Scientist: The target is the large ribosomal subunit protein uL11 from Buchnera aphidicola.

Target sequence: MAKKIQSYIKLQVSAGAANPSPPIGPALGQKGVNIMEFCKLFNKKTENIEKGLPIPVIITVYSDRSFTFITKTPPASVLLKKLSGIKKGSSKNKSEKIGKINRSQIKEIAIIKNNDMTGSNIENMMRSIEGTAKSMGLIIEG

Starting nanobody, numbered sequentially: QVQLVESGGGLVQAGGSLRLSCAASGSISGLDYRGWYRQAPGKQRELVAAISRNGYIYYADSVKGRFTLSRDNAKNTVYLQMNSLKPEDTAVYYCNVWLGRSYWGQGTQVTVSS

Colleague: Every structure and every effect on binding here is a computed prediction, not a measurement.

Scientist: The first step mutates the nanobody's CDR2: alanine 50 to isoleucine and tyrosine 56 to glutamate. The old residues rest against the target's Ile111 and Asn114, respectively. What happens?

Colleague: Predicted affinity decreases sharply, and no reliable pose emerges. Crowding at 50 or losing the ring at 56 could be responsible.

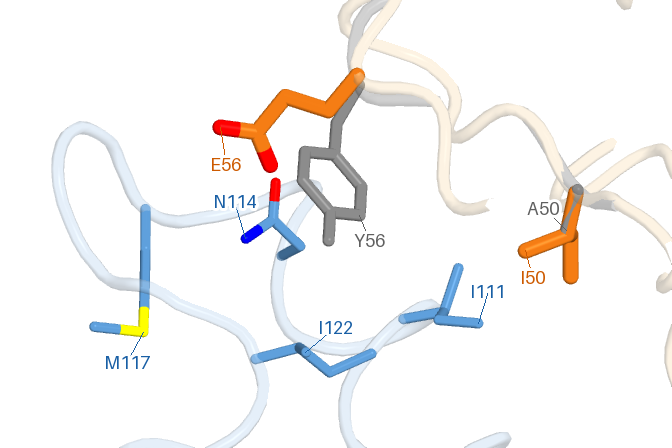
Alanine 50 to isoleucine and tyrosine 56 to glutamate, overlaid on the earlier pose near Ile111 and Asn114, with old side chains gray, new ones orange and target residues blue. These views use one predicted model apiece and draw its polar contacts as dashes; the text goes by what most predictions agree on, which may be fewer bonds.

Scientist: What about glycine 30 to aspartate with tyrosine 33 to tryptophan, in CDR1? Gly30 grazes the target's Lys45, Ile49 and Thr71; Tyr33 lies against its Ile111 and Ile112.

Colleague: That ranks worse. Asp30 gains a salt bridge to Lys45, but Trp33 misses Ile112, and the nanobody's Ser29 and Gly100 lose hydrogen bonds. Those losses may outweigh the gain.

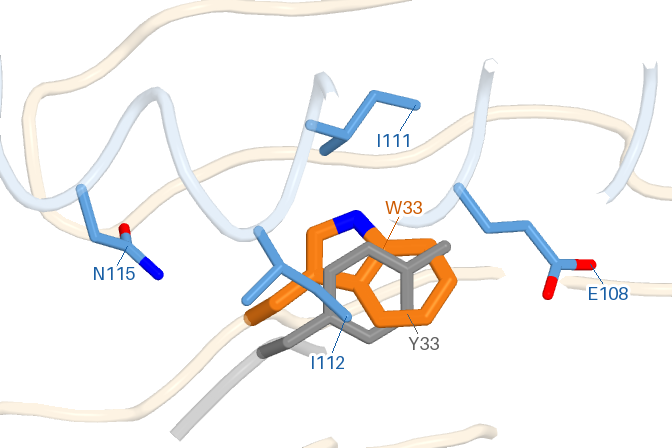
Tyrosine 33 to tryptophan, near target Ile111 and Ile112.

Scientist: And glycine 100 to arginine, in CDR3? The glycine's backbone hydrogen-bonds to the target's Lys82.

Colleague: The predicted effect is strongly negative, with no dependable pose. A long, positive side chain may fit poorly near that lysine.

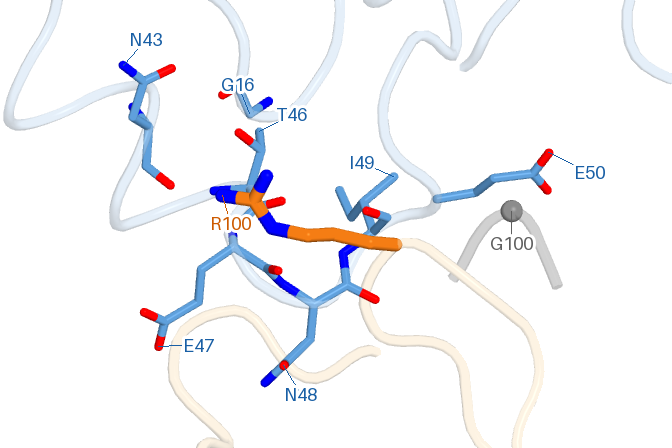
Glycine 100 to arginine, overlaid on the earlier pose near target Asn48, Ile49 and Glu50.

Scientist: Tyr58 in CDR2 hydrogen-bonds to the target's Lys107 and leans on both it and Ile111. How does tyrosine 58 to glutamine fare?

Colleague: It ranks far worse, and the placement becomes uncertain. Glutamine can hydrogen-bond, but probably cannot replace the ring's broad packing against this helix.

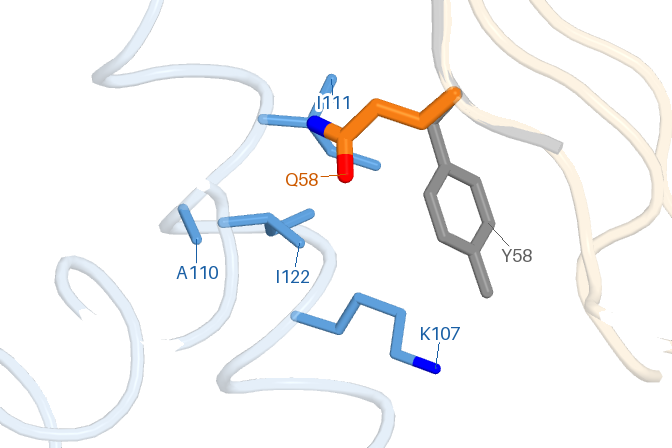
Tyrosine 58 to glutamine, overlaid on the earlier pose near target Lys107 and Ile111.

Scientist: Take tyrosine 58 to histidine, with leucine 99 to threonine. Leu99 in CDR3 touches the target's Asn48 and Ile49 and pairs backbones with Glu50.

Colleague: The modelled interaction gets weaker. His58 keeps the packing but loses the Lys107 bond, while Thr99 trades the Glu50 pairing for a bond to Asn48's backbone. Either could cost something.

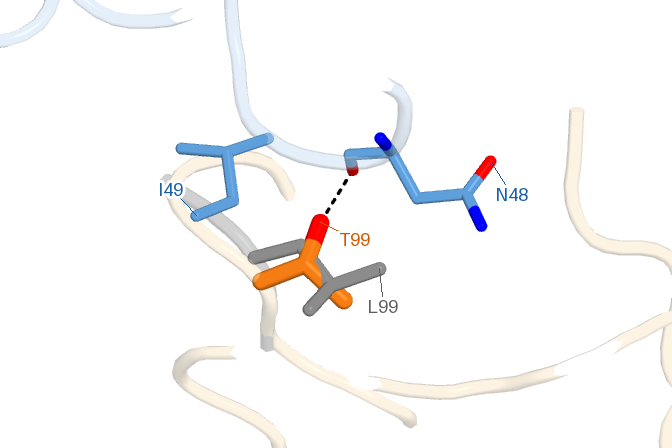
Leucine 99 to threonine, beside target Asn48 and Ile49.

Scientist: What about arginine 53 to leucine with tyrosine 58 to proline? Arg53 in CDR2 hydrogen-bonds to the target's Thr71 backbone and Asn115.

Colleague: The pair is expected to hurt badly, and yields no trustworthy pose. Leucine's side chain cannot hydrogen-bond, and proline removes the aromatic ring and may distort the strand.

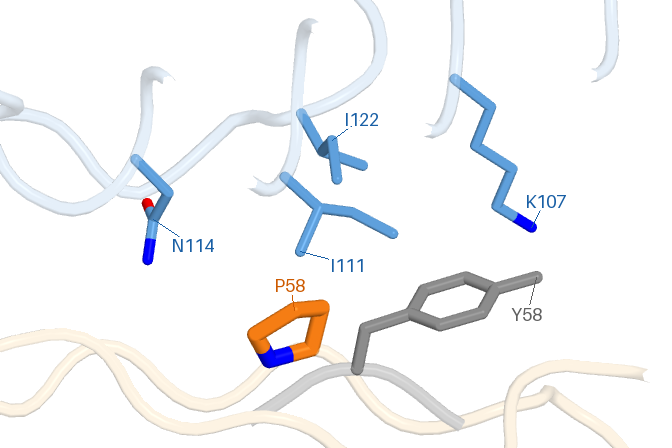
Tyrosine 58 to proline, near target Lys107 and Ile111.

Scientist: Ser52 in CDR2 only brushes the target's Ile111, Asn114 and Asn115. What does serine 52 to leucine do?

Colleague: Predicted affinity decreases greatly, leaving the pose unresolved. A bulky, nonpolar group probably suits this partly polar spot poorly.

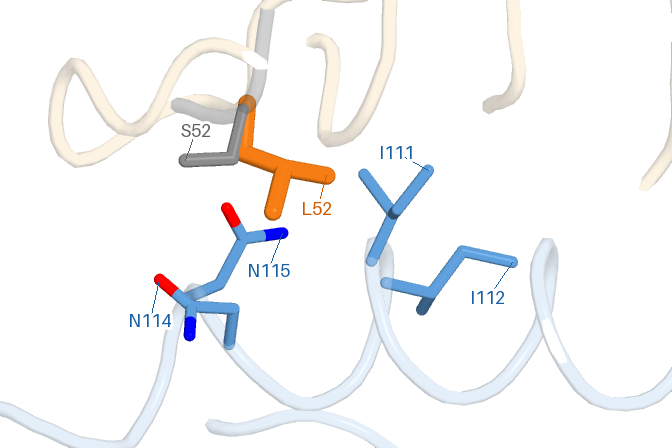
Serine 52 to leucine, overlaid on the earlier pose near target Ile111, Asn114 and Asn115.

Scientist: Next come serine 29 to threonine and glycine 100 to valine. Ser29 in CDR1 hydrogen-bonds to the target's Lys45 backbone, and Gly100 to its Lys82.

Colleague: The ranking is essentially unchanged, so the starting design remains the current lead. Both bonds go, and Val100 finds no lasting partner. Thr29 touches Lys45 and bonds to Asn48, which may compensate along with other new CDR1 contacts.

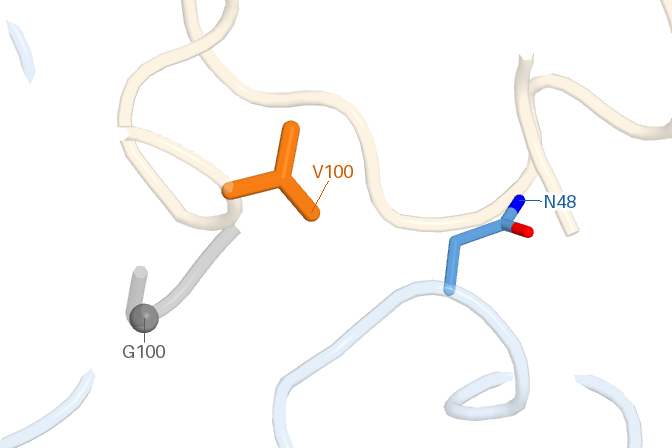
Glycine 100 to valine near target Asn48, with the old binder overlaid on the new pose.

Scientist: And isoleucine 28 to leucine with serine 52 to asparagine? Ile28 in CDR1 has no consistent target contact, and Ser52 has only those faint ones.

Colleague: Predicted affinity increases, and this becomes the current lead. Asn52 nestles against the target's Ile111 and hydrogen-bonds to its backbone and to Asn115, though a few contacts elsewhere disappear. Leu28 stays uninvolved, so the amide is the likelier cause, but neither mutation is tested alone.

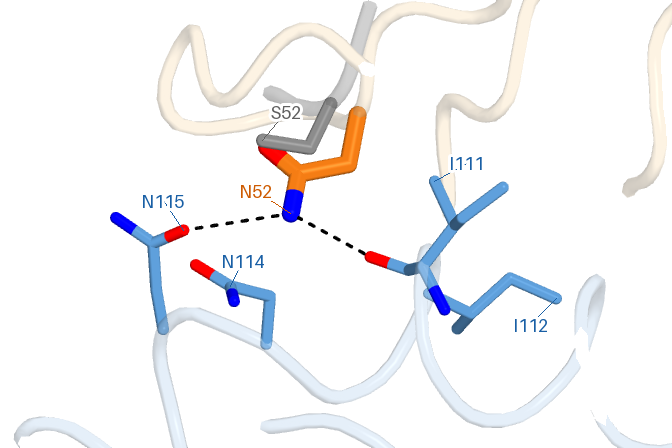
Serine 52 to asparagine, beside target Ile111, Asn114 and Asn115.

Scientist: From there, what about serine 29 to glycine and tyrosine 56 to valine? Ser29 holds the target's Lys45, and Tyr56 now covers its Ile111 and Asn114.

Colleague: The predicted effect is negative. Gly29 loses the hydrogen bond and Val56 scarcely reaches Asn114, so both may be too small.

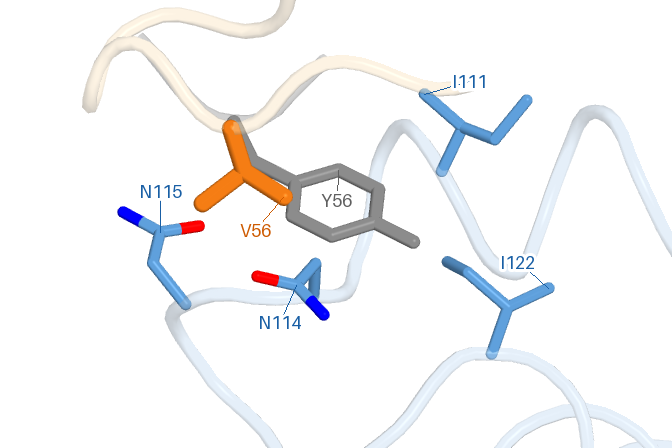
Tyrosine 56 to valine, near target Ile111 and Asn114.

Scientist: Consider tyrosine 33 to phenylalanine with asparagine 52 to isoleucine. Both old residues touch the target's Ile111, and Asn52 supplies its hydrogen bonds.

Colleague: That ranks much worse, without a credible pose. Both mutations remove polar groups. The result echoes leucine at 52, though Phe33 may contribute.

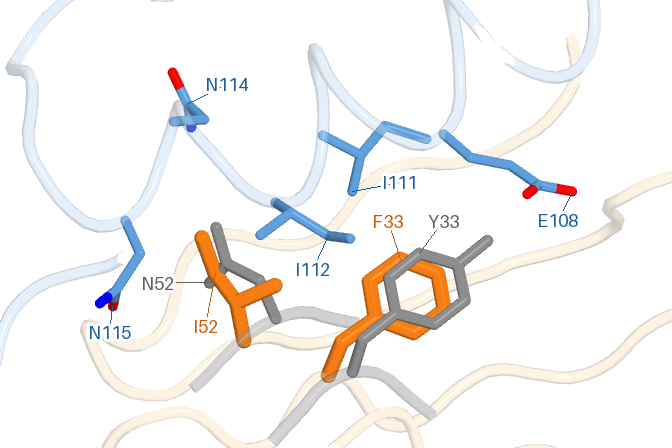
Asparagine 52 to isoleucine and tyrosine 33 to phenylalanine, near target Glu108, Ile111 and Asn115.

Scientist: In the current lead, Gly100 just skims the target's Glu50, Leu53 and Lys82. What about glycine 100 to glutamate?

Colleague: It is expected to hurt. Glu100 settles against Ile49 and Glu50 without bridging to Lys82, and the nanobody's Leu99 loses its Ile49 contact and Glu50 pairing. Another long, charged side chain seems to disturb this loop.

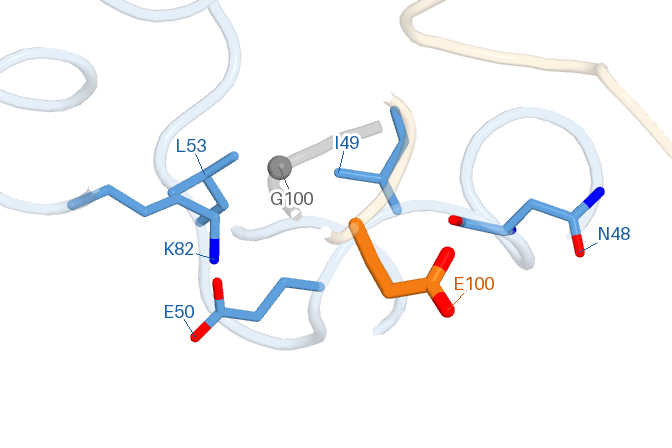
Glycine 100 to glutamate, near target Ile49, Glu50 and Lys82.

Scientist: And glycine 30 to proline with asparagine 52 to glutamine? Gly30 sits loosely by the target's Lys45, while Asn52 bonds to its Ile111 and Asn115.

Colleague: The modelled interaction gets much weaker, and no clear pose forms. Proline may constrain CDR1, or glutamine may carry the amide too far.

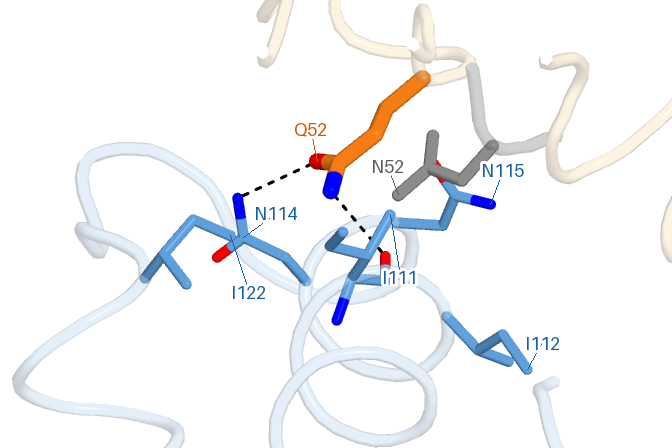
Asparagine 52 to glutamine, near target Ile111 and Asn115.

Scientist: What about asparagine 52 to threonine with tyrosine 58 to phenylalanine? Tyr58 still bonds to the target's Lys107, and Asn52 to its Ile111 and Asn115.

Colleague: Predicted affinity decreases steeply. Both replacements keep their packing but lose those hydrogen bonds, suggesting that packing alone is insufficient along this helix.

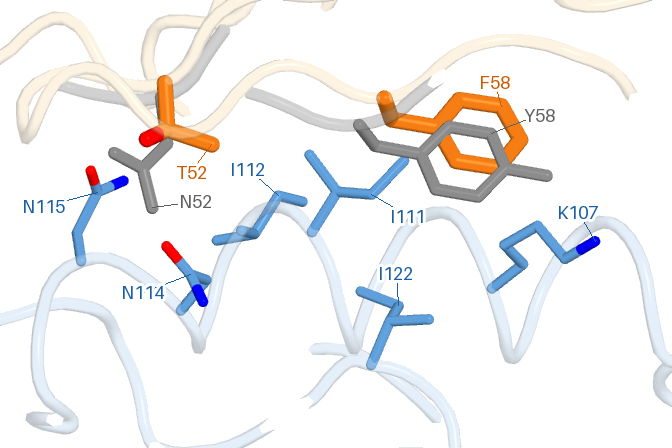
Asparagine 52 to threonine and tyrosine 58 to phenylalanine, near target Lys107, Ile111 and Asn115.

Scientist: Trp98 in CDR3 lies against the target's Leu79 and Ile112. How does tryptophan 98 to arginine fare?

Colleague: It ranks far better and becomes the current lead, keeping Leu28 and Asn52. Arg98 forms a salt bridge with the target's Glu108. That apparently outweighs the lost hydrophobic packing and the like charge of nearby Lys82. The nanobody's Asp32 also gains contact with Ile112, while its Leu31 loses its packing.

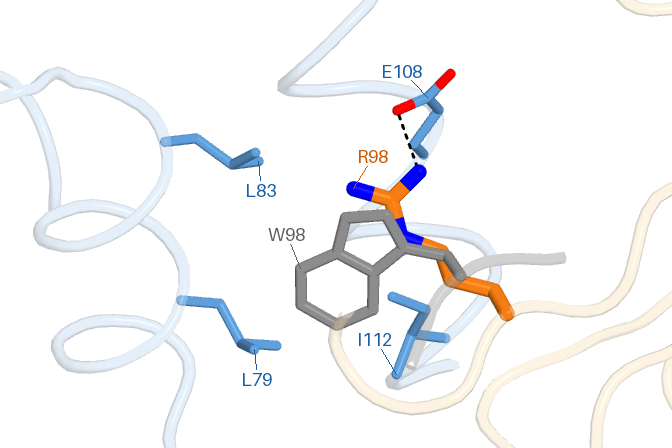
Tryptophan 98 to arginine, near target Leu79, Glu108 and Ile112.

Scientist: Next are alanine 50 to tryptophan and glycine 100 to serine. Ala50 now only grazes the target's Ile111, and Gly100 again bonds to its Lys82.

Colleague: The predicted effect is heavily negative, with no convincing pose. Tryptophan may overfill the space at 50, although serine's share is unknown.

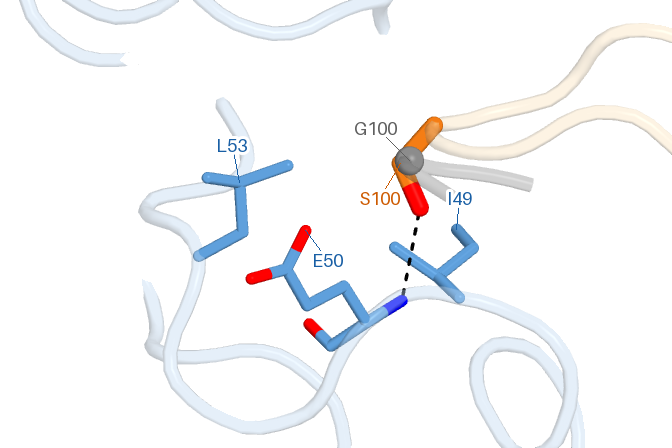
Glycine 100 to serine, near target Ile49, Glu50 and Leu53.

Scientist: And tyrosine 33 to phenylalanine with arginine 53 to glutamine? Tyr33 touches the target's Glu108, Ile111 and Ile112. Arg53 bonds to its Thr71 backbone and lies along Lys72 and Thr73.

Colleague: That ranks far worse. Phe33 keeps the isoleucines but loses Glu108, and Gln53 only brushes Thr73. The hydroxyl, arginine's reach, or both may matter.

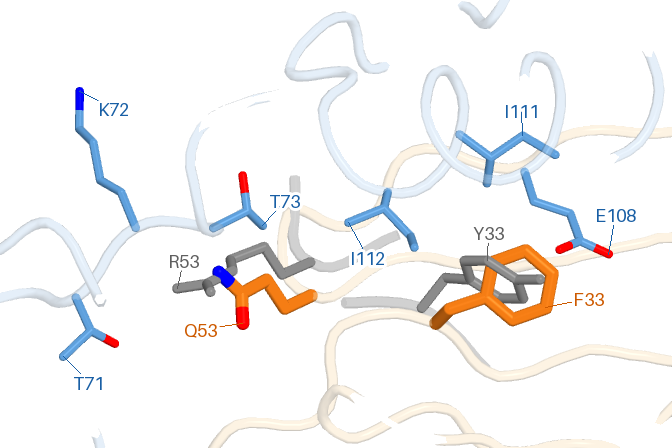
Tyrosine 33 to phenylalanine and arginine 53 to glutamine, near target Thr71, Thr73 and Glu108.

Scientist: What about asparagine 52 to serine with arginine 98 to tyrosine? Asn52 now bonds to the backbones of the target's Ile111 and Asn114, and Arg98 pairs with its Glu108.

Colleague: The modelled interaction gets far weaker. Ser52 merely touches Ile111, and Tyr98 packs against Leu79 and Ile112 as tryptophan did. Losing the hydrogen bonds and the salt bridge probably explains it.

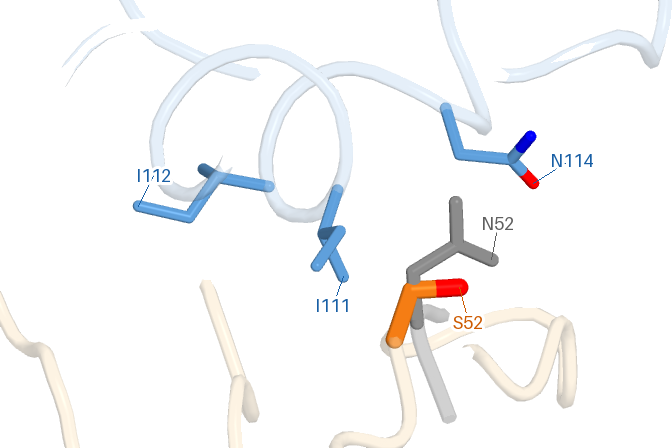
Asparagine 52 to serine, near target Ile111 and Asn114.

Scientist: Which design comes out best overall?

Colleague: The one carrying isoleucine 28 to leucine, serine 52 to asparagine and tryptophan 98 to arginine. It ranks far better than the start, with a confidently predicted interface.

Final sequence: QVQLVESGGGLVQAGGSLRLSCAASGSLSGLDYRGWYRQAPGKQRELVAAINRNGYIYYADSVKGRFTLSRDNAKNTVYLQMNSLKPEDTAVYYCNVRLGRSYWGQGTQVTVSS

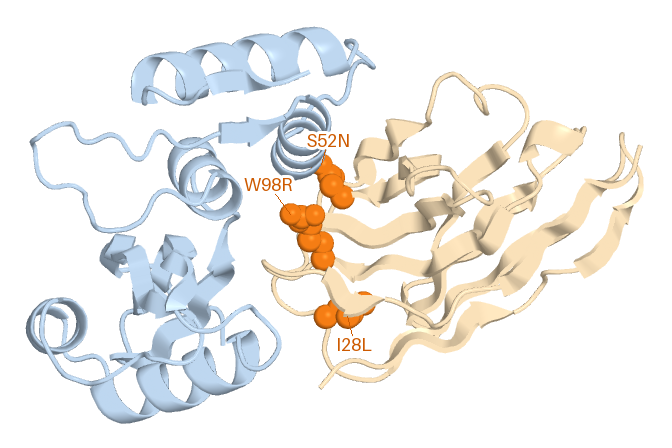
The final complex, with the target pale blue, the nanobody pale orange and mutated side chains as orange spheres.

Scientist: So what does this target want from a binder?

Colleague: The predictions favor combining packing with polar contacts along the target's helix bearing Lys107, Glu108, Ile111 and Ile112. On the nanobody, the clearest preferences are arginine at 98 to pair with Glu108, and tyrosine at 58 to cover and hydrogen-bond to Lys107.

Paired mutations suggest, less firmly, asparagine at 52 for the target's Ile111 and Asn114 backbones, tyrosines at 33 and 56 around Ile111, and a small residue at 50. They also support Arg53 reaching the target's Thr71 strand and Leu99 lying along its Asn48 to Glu50 loop.

The predictions disfavor bulky nonpolar residues at 52, long charged ones at 100, and mutations that preserve packing at the cost of the hydrogen bonds to that helix.